# Designing a minibinder for a blue copper domain protein

The target is a blue (type 1) copper domain-containing protein from Pseudomonadota.

Target sequence: MNRIIPLVILVLFSTNGFSAASHSQLEHDFGKPGDADKVSRIIKLTQVDNMFLPAEVTVTEGETVRFVVKNGGNHKHEMLISSMAELKKAANMRRMYPDKEHTEAYLLQLEPGEQKELVWQFSTAGTVDFACPLPGHFKKMRGKIIVEKK

Starting binder: QEFNWDIKNFSKSDLFALLEYLFKLAKKSKNKAAAIKQIRQFEQQVKAYTSEEEAKSILAKIEKYLNKLQAQ

Co-folded model of the target and the binder:
């Protein structure tokens, strides 16, 4: 029923078998950068040391959302929307190379007191992960975006 | 130090997580009065936006933490 034909000859890695069966497909479709002119909703997220509040938000399939993210904590934080596999990779790279500049596309980096924005489009119903992948933050500093069918 | 957050959409887990954070901050704060005021502001938001049944346990913990901070 999805409009996305996952030209997924990746039958070899048919990983639809966990709590998100059609949702393992969602690890590959966590959305994409959105058009600022098409934003229909603004969602505020607050970072503290070390969590996102709220940790779970709900959006509608096809929406373009402006996330307004404020670091209300006393430490630097990040926000990255990606697959959990990529978030784990990002966290491992930061742990292994803490002084290396990290340049993931659409990464937000926020010093204490800063506010930044991320415009994101969601095309597939399911669960989308986001996190702060900084060393010592990633294990507890995660959140979910529940994308509901329209 | 004013947090401008909207707790209307917070889960119970979010409320407790925020309280634990505010209490940790208050224990380390050089300005206990300001830290206690922040926790009382959170308490008022909980009373305003959380059902009395759901709020009972978090309001009890808020009072417990405030008592510990004021007994310094």

Every structure and binding outcome here is predicted by computer, and none is measured.

## Step 1: Asp14Met

Asp14Met is strongly disfavored by the calculation. In the binder's first helix, Asp14 rests against target Pro54 and hydrogen-bonds to the backbone of target Ala55. With methionine, the model finds no reliable placement for the binder. A longer, nonpolar side chain cannot make that bond, which may be part of the cost. The starting design remains the baseline.

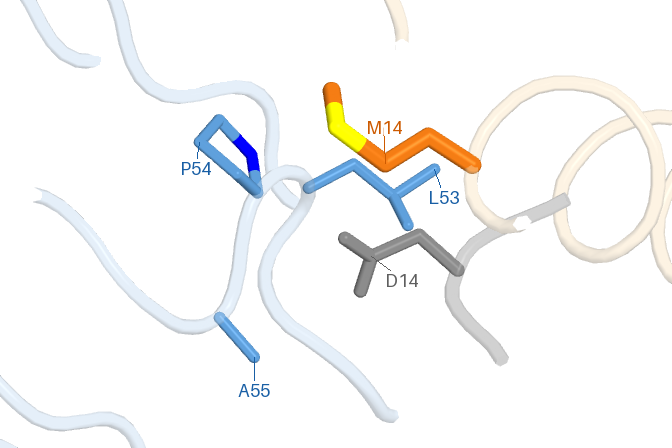
Asp14Met near target Leu53, Pro54 and Ala55, with the old side chain in gray, the new one in orange and target residues in blue. These views use one predicted model apiece and draw its polar contacts as dashes; the description keeps to bonds found in a majority of the models.

## Step 2: Asp14Leu + Tyr21Thr

With Asp14Leu + Tyr21Thr, computed binding drops sharply. Binder Tyr21, farther along the first helix, lies across target Val48, Asp49 and Met51, a span threonine is probably too short to cover. Leucine also removes the polar group at position 14. No dependable complex emerges, and either change could be responsible. Both are discarded.

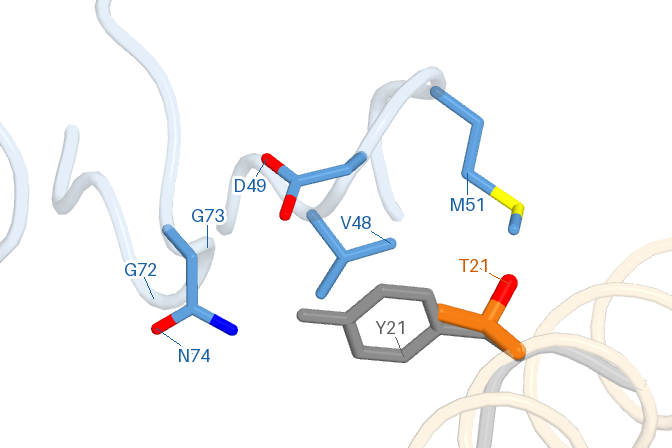
Tyr21Thr, overlaid on the earlier design's pose, near target Val48, Asp49 and Met51.

## Step 3: Asn9Arg + Asp14Glu + Ala17Leu

The calculation heavily disfavors Asn9Arg + Asp14Glu + Ala17Leu. In the baseline, the binder's loop residue Asn9 only grazes target Pro54, while Ala17 sits against target Met51. All three replacements are larger, so crowding is plausible, but the binder's position becomes too uncertain to locate a clash. The baseline stands.

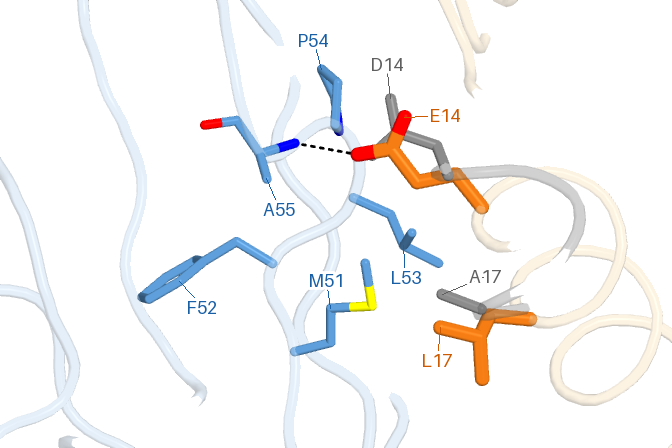
Asp14Glu and Ala17Leu beside the target stretch from Met51 to Ala55.

## Step 4: Trp5Tyr + Lys8Ser

Computed binding goes up with Trp5Tyr + Lys8Ser, and the pair enters the baseline. Both lie in the binder's N-terminal loop. Trp5 packed against target Thr46; Tyr5 keeps that contact, adds target Val48 and Gly72, and hydrogen-bonds to the Gly72 backbone. Elsewhere, binder Asp6 gains a salt bridge to target Lys44, and binder Tyr21 loses contact with target Met51.

A smaller ring with a hydroxyl seems well suited to this mix of side chains and exposed backbone. Position 8 makes no lasting contact either way, so tyrosine is the likelier contributor, though it is not tested alone.

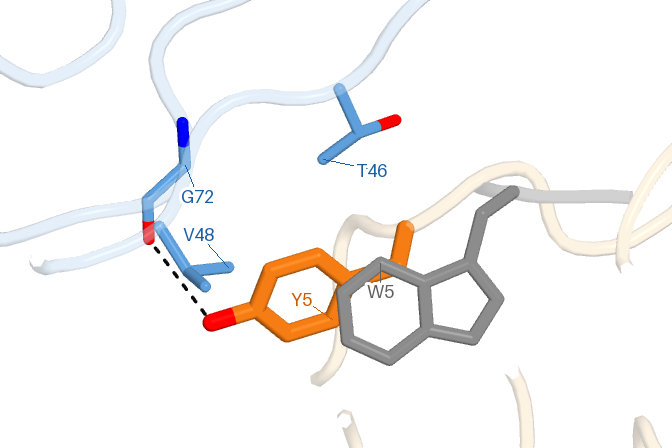
Trp5Tyr with target Thr46, Val48 and Gly72.

## Step 5: Asn4Lys + Asp14Gln + Leu25Glu

Asn4Lys + Asp14Gln + Leu25Glu sends computed binding far down and is dropped. Binder Asn4 and Leu25 only brush target Lys70 and Asn74, respectively, whereas Asp14 now packs against target Leu53 and Pro54. That makes position 14 a natural suspect, but without a trustworthy pose the three effects cannot be separated.

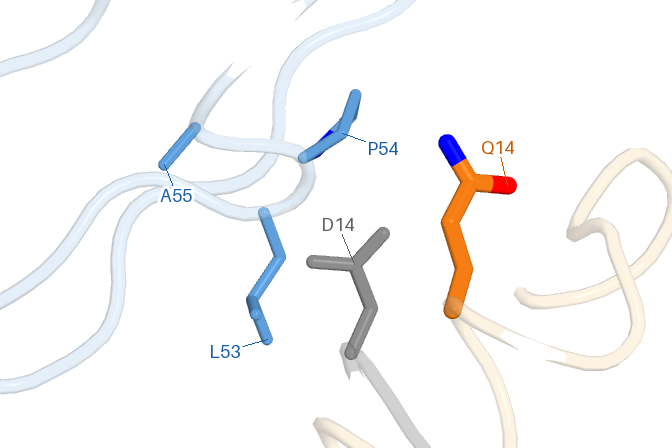
Asp14Gln next to target Leu53, Pro54 and Ala55.

## Step 6: Asp14Ala + Ala17Ser + Tyr21Phe

Asp14Ala + Ala17Ser + Tyr21Phe is also strongly disfavored, leaving the baseline in place. Binder Tyr21 packs on target Val48 and Asp49 and hydrogen-bonds to Asp49, a bond phenylalanine has no hydroxyl to make. Alanine trims the side chain facing target Leu53 and Pro54, and serine puts a polar group by target Met51. Any of these might explain why the model cannot settle on a complex.

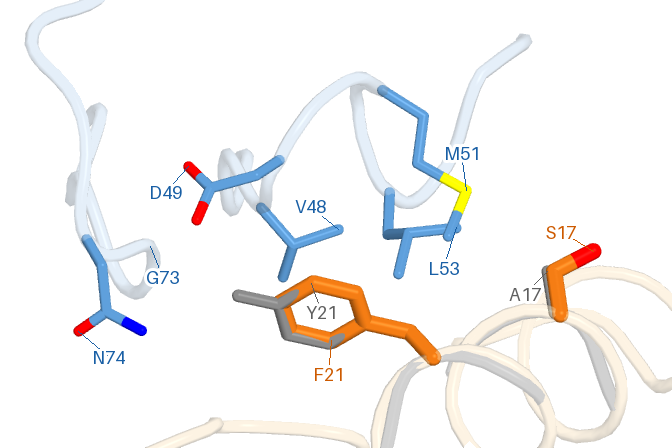
Tyr21Phe and Ala17Ser, superimposed on the earlier design's pose, near target Val48, Asp49, Met51 and Leu53.

## Step 7: Leu25Arg

Leu25Arg is favored by the calculation and joins the baseline. Leucine at this first-helix position skimmed target Asn74, and arginine lightly touches both Gly72 and Asn74. The clearer difference is at binder Phe3, which now packs against target Lys70, Asn71 and Gly72. A long, polar side chain may suit this glycine-rich target loop and help the binder's N-terminus settle nearby.

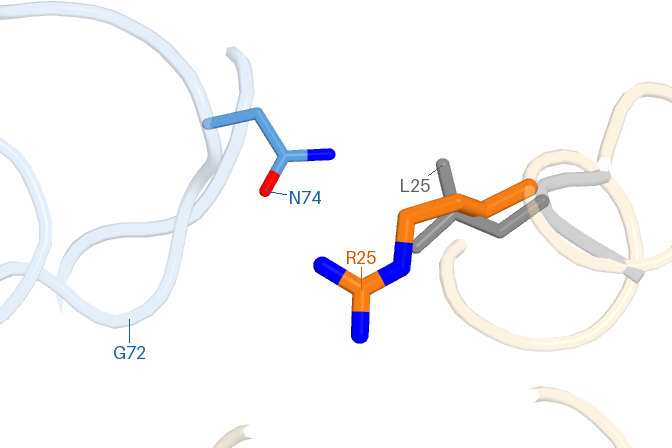
Leu25Arg beside target Gly72 and Asn74.

## Step 8: Asn4Lys + Ala26Gly + Gln45Ser

Asn4Lys + Ala26Gly + Gln45Ser raises computed binding, and all three changes are kept. Binder position 4 gives up its faint contact with target Lys70. Positions 26 and 45, in the first and second helices, have no consistent target contact before or after. Binder Tyr5 also loses its packing on target Val48. The contacts do not explain this gain.

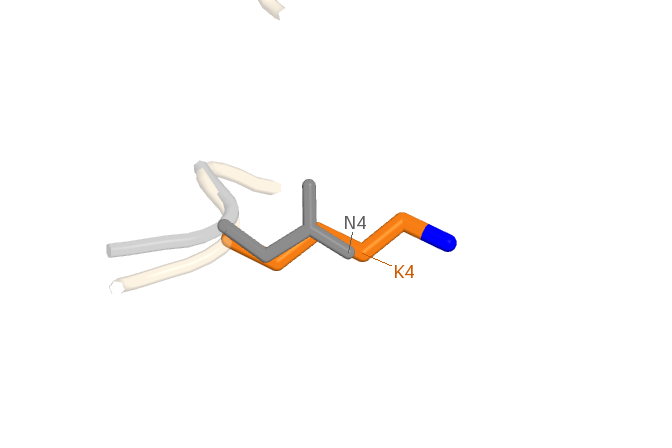
Asn4Lys, with no target residue near enough to draw.

## Step 9: Asp14Glu + Arg25Glu + Ser57Asp

Computed binding falls steeply with Asp14Glu + Arg25Glu + Ser57Asp, so none is retained. In the current baseline, binder Arg25 hydrogen-bonds to the backbone of target Gly72; Glu25 makes no stable contact. Glu14 still packs on target Leu53 and Pro54, and position 57, in the third helix, stays off the interface.

Other binder residues shift too: Phe3 leaves target Asn71, Asn9 loses a bond to the target Lys44 backbone, and Ala17 leaves target Met51, although Tyr5 regains target Val48. Glutamate cannot donate a hydrogen bond as arginine does, which may account for part of the loss.

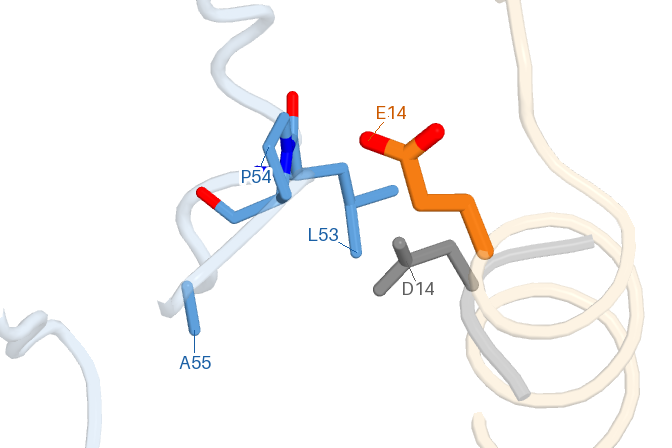
Asp14Glu against target Leu53, Pro54 and Ala55.

## Step 10: Asn9Gln + Lys37Ala

Asn9Gln + Lys37Ala leaves computed binding about level and is not adopted. Binder Asn9 bonds to the backbone of target Lys44 and packs on Pro54. The longer glutamine bonds to the backbones of both Ile42 and Lys44, and packs on Lys44 instead. Meanwhile, binder Phe10 trades target Pro54 for Thr46, so gains and losses may cancel. Position 37, in the second helix, makes no regular target contact with either residue.

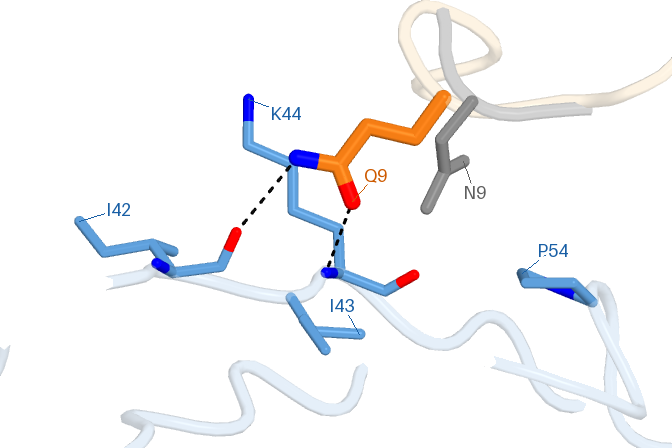
Asn9Gln with target Ile42, Ile43, Lys44 and Pro54.

## Step 11: Tyr5Ile + Phe10Val + Asp14Gln

The calculation disfavors Tyr5Ile + Phe10Val + Asp14Gln by a wide margin, and the baseline holds. Binder Ile5 touches target Thr46 and Leu53 but lacks tyrosine's packing and hydrogen bond at Gly72. Val10 still meets target Leu53 and Pro54, as Phe10 did. Gln14 keeps its packing, extends it to target Ala55, and adds bonds to the target Phe52 and Ala55 backbones.

However, binder Phe3 loses target Asn71 and Gly113, and the salt bridge from binder Asp6 to target Lys44 breaks. The new bonds apparently cannot make up for a loosened N-terminal loop.

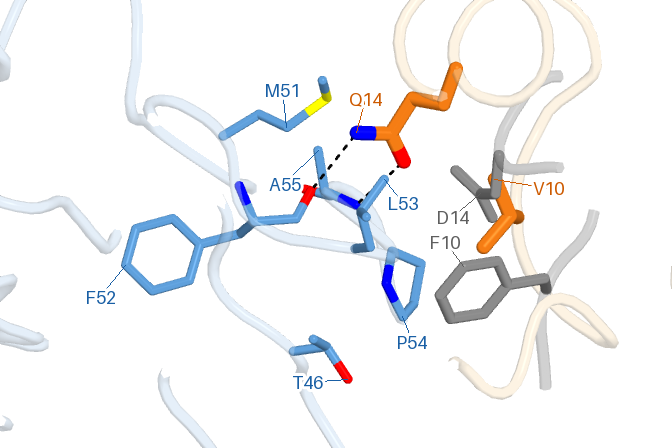
Asp14Gln and Phe10Val near target Thr46, Phe52, Leu53, Pro54 and Ala55.

## Step 12: Tyr5Val + Ala17Ser + Tyr21Thr

Under Tyr5Val + Ala17Ser + Tyr21Thr, computed binding goes far down, and the set is discarded. Short, branched residues replace both the binder tyrosine that bonds to target Gly72 and the one that bonds to target Asp49. Serine also adds polarity beside target Met51. No credible pose remains, perhaps because two aromatic anchors disappear together.

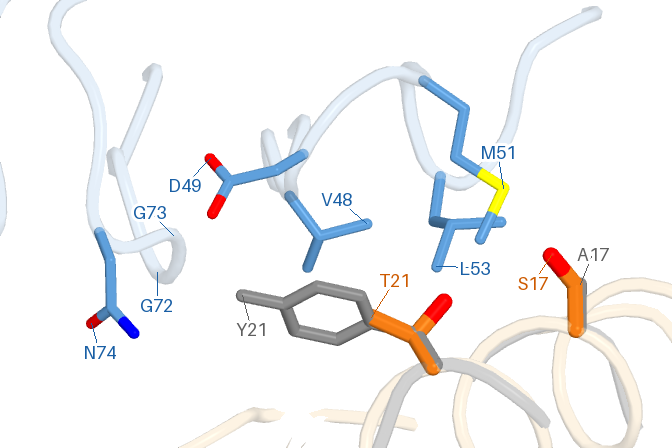
Tyr21Thr and Ala17Ser, placed on the earlier design's pose, near target Val48, Asp49, Met51 and Leu53.

## Step 13: Tyr5Gln + Asn9Phe + Tyr21Asn

Tyr5Gln + Asn9Phe + Tyr21Asn is heavily disfavored and goes no further. The amides can form hydrogen bonds, but lack the rings that binder Tyr5 lays on target Thr46 and Gly72 and Tyr21 lays on Val48 and Asp49. Phenylalanine removes the polar side chain near the target Lys44 backbone. The binder's placement is uncertain, so no single cause stands out.

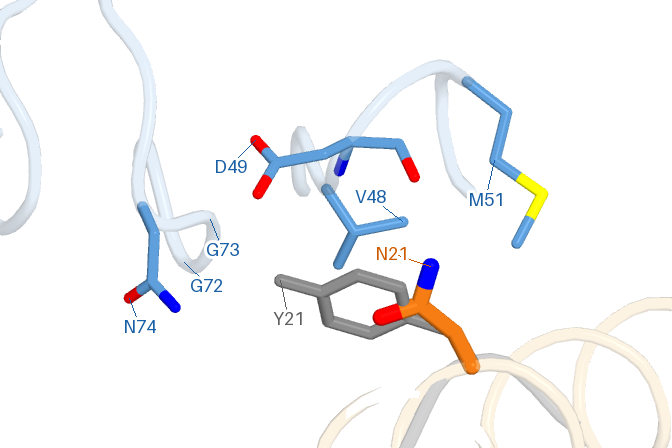
Tyr21Asn, overlaid on the earlier design's pose, near target Val48, Asp49 and Met51.

## Step 14: Ile7Val

Ile7Val makes essentially no difference to computed binding. Neither residue at this binder loop position has a persistent target contact, which fits the small effect of removing one carbon. The baseline keeps isoleucine.

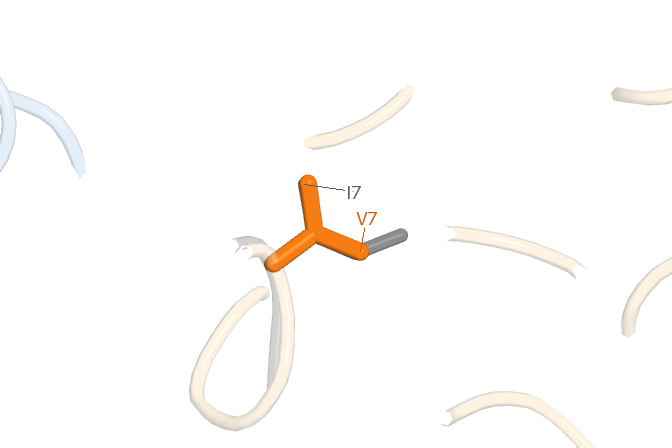
Ile7Val, with no target residue close enough to show.

## Step 15: Asp6Leu + Phe10Leu + Tyr21Arg

A large fall in computed binding follows Asp6Leu + Phe10Leu + Tyr21Arg, and the baseline is unchanged. Leucine cannot form binder Asp6's salt bridge with target Lys44, and it offers a smaller surface than Phe10 to target Leu53 and Pro54. Arginine could in principle pair with target Asp49, but it replaces the ring resting on Val48. The model yields no convincing arrangement in which to weigh these effects.

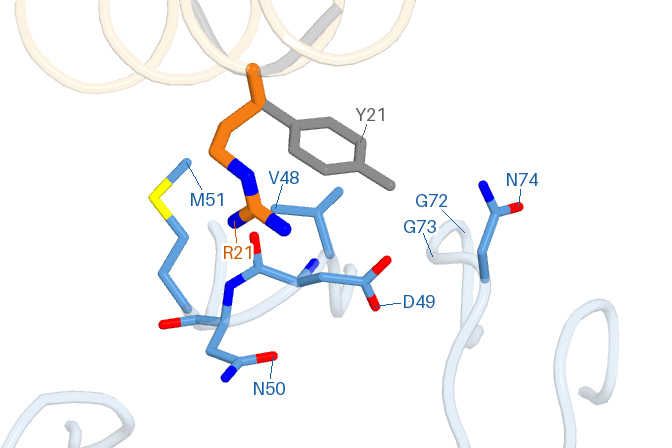
Tyr21Arg, set onto the earlier design's pose, near target Val48, Asp49, Asn50 and Met51.

## Step 16: Phe3Lys

On its own, Phe3Lys is strongly disfavored, so phenylalanine stays. Binder Phe3 packs against target Lys70, Asn71, Gly72 and Gly113, whereas lysine makes only glancing contact with Gly72, Gly73 and Asn74. Glycines leave the backbone exposed, and a flat ring probably covers that surface better than a flexible chain. A positive charge near target Lys70 may add to the penalty.

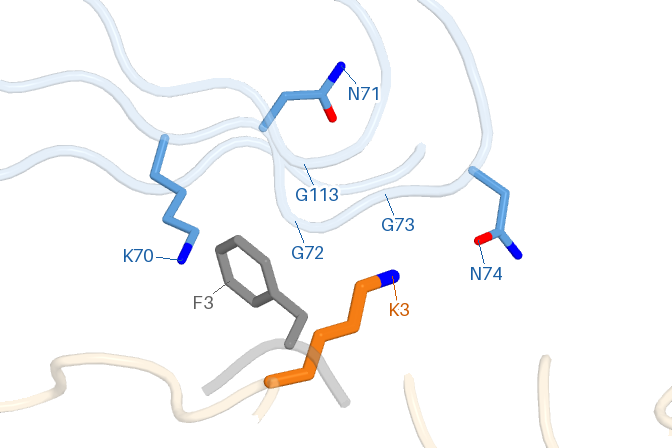
Phe3Lys among target Lys70 through Asn74 and Gly113.

## Step 17: Ile7Val + Asn9Gln + Leu15Glu

The calculation favors Ile7Val + Asn9Gln + Leu15Glu, which becomes the baseline. Binder Gln9 again bonds to the target Ile42 and Lys44 backbones and packs on Lys44. This time binder Phe10 gains target Thr46 while keeping Pro54. Positions 7 and 15 have no sustained target contact before or after.

Ile7Val was neutral alone, as was Asn9Gln alongside Lys37Ala. The gain may therefore come from Leu15Glu, in the first helix, or from the combination.

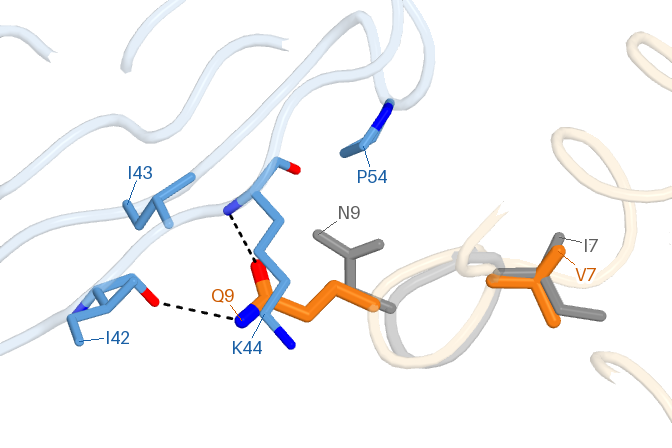
Asn9Gln and Ile7Val with target Ile42, Ile43, Lys44 and Pro54.

## Step 18: Gln9Val + Phe10Gln

Gln9Val + Phe10Gln lowers computed binding greatly and is not kept. Valine removes the amide beside the target Ile42 and Lys44 backbones, while glutamine replaces the binder ring covering target Thr46, Leu53 and Pro54. Swapping the polar and nonpolar roles probably mismatches both surfaces, and the binder no longer has a well-defined pose.

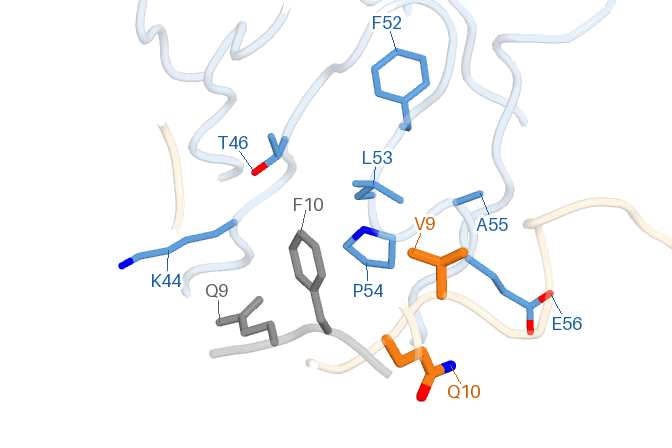
Phe10Gln and Gln9Val near target Lys44, Thr46, Leu53 and Pro54.

## Step 19: Leu18Phe

With Leu18Phe, computed binding is much lower, and leucine is retained. Both residues pack on target Leu53 from the binder's first helix. With phenylalanine, binder Asp14 regains its bond to the target Ala55 backbone, but binder Phe3 loses target Asn71, and Tyr5 loses both its packing and its bond at target Gly72. The bulkier ring seems to shift the binder at the expense of its N-terminal contacts.

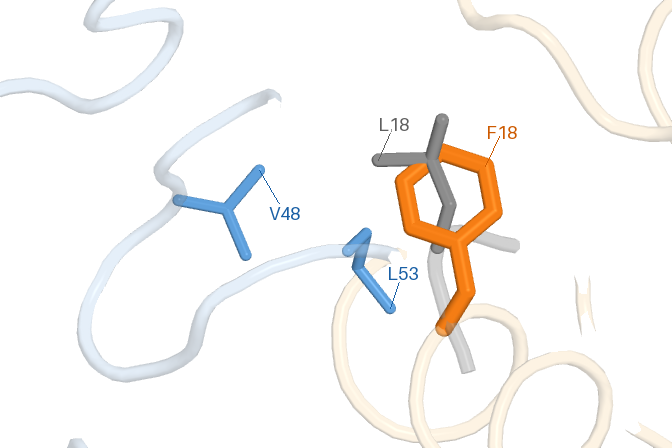
Leu18Phe beside target Val48 and Leu53.

## What this target wants from a binder

The best design is the baseline from step 17. It has a confidently modelled interface and far stronger predicted binding than the start. It carries Asn4Lys + Trp5Tyr + Ile7Val + Lys8Ser + Asn9Gln + Leu15Glu + Leu25Arg + Ala26Gly + Gln45Ser.

Final binder: QEFKYDVSQFSKSDEFALLEYLFKRGKKSKNKAAAIKQIRQFEQSVKAYTSEEEAKSILAKIEKYLNKLQAQ

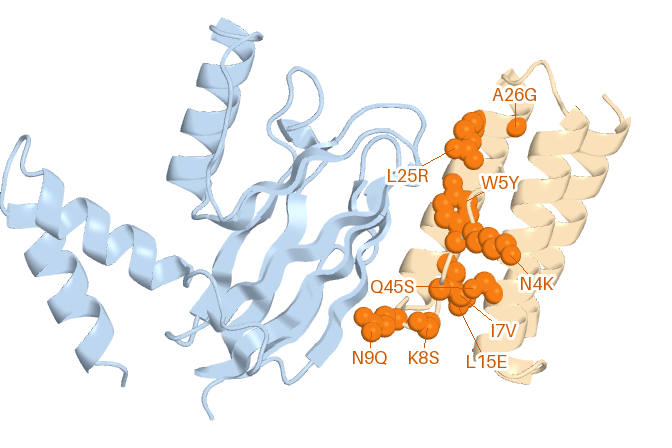
The final complex, with the target in pale blue, the binder in pale orange and side chains that differ from the start as orange spheres.

In the binder's N-terminal loop, the predictions favor alternating aromatic and polar contacts. Phe3 covers target Lys70, Asn71, Gly72 and Gly113. Tyr5 packs on target Thr46 and bonds to the Gly72 backbone, and Phe10 spans target Thr46, Leu53 and Pro54. Between these rings, acidic Asp6 pairs with target Lys44, and an amide residue at position 9 bonds to the target strand's backbone.

Along the binder's first helix, they favor a short, polar Asp14 at target Leu53 and Pro54, a small Ala17 at Met51, and an aliphatic Leu18 at Leu53. Tyr21 supplies a ring for target Val48 and a hydrogen bond to Asp49, and Arg25 reaches the target Gly72 backbone.

Single changes argue most directly against lysine at binder position 3, methionine at 14 and phenylalanine at 18. Every variant that replaces Asp14, Tyr5, Phe10, Ala17 or Tyr21 is disfavored too, though almost always alongside other changes, so those preferences are less certain. Overall, the predictions favor keeping both the loop and the helix seated, since a new hydrogen bond in one place does not rescue a design that loses contacts elsewhere.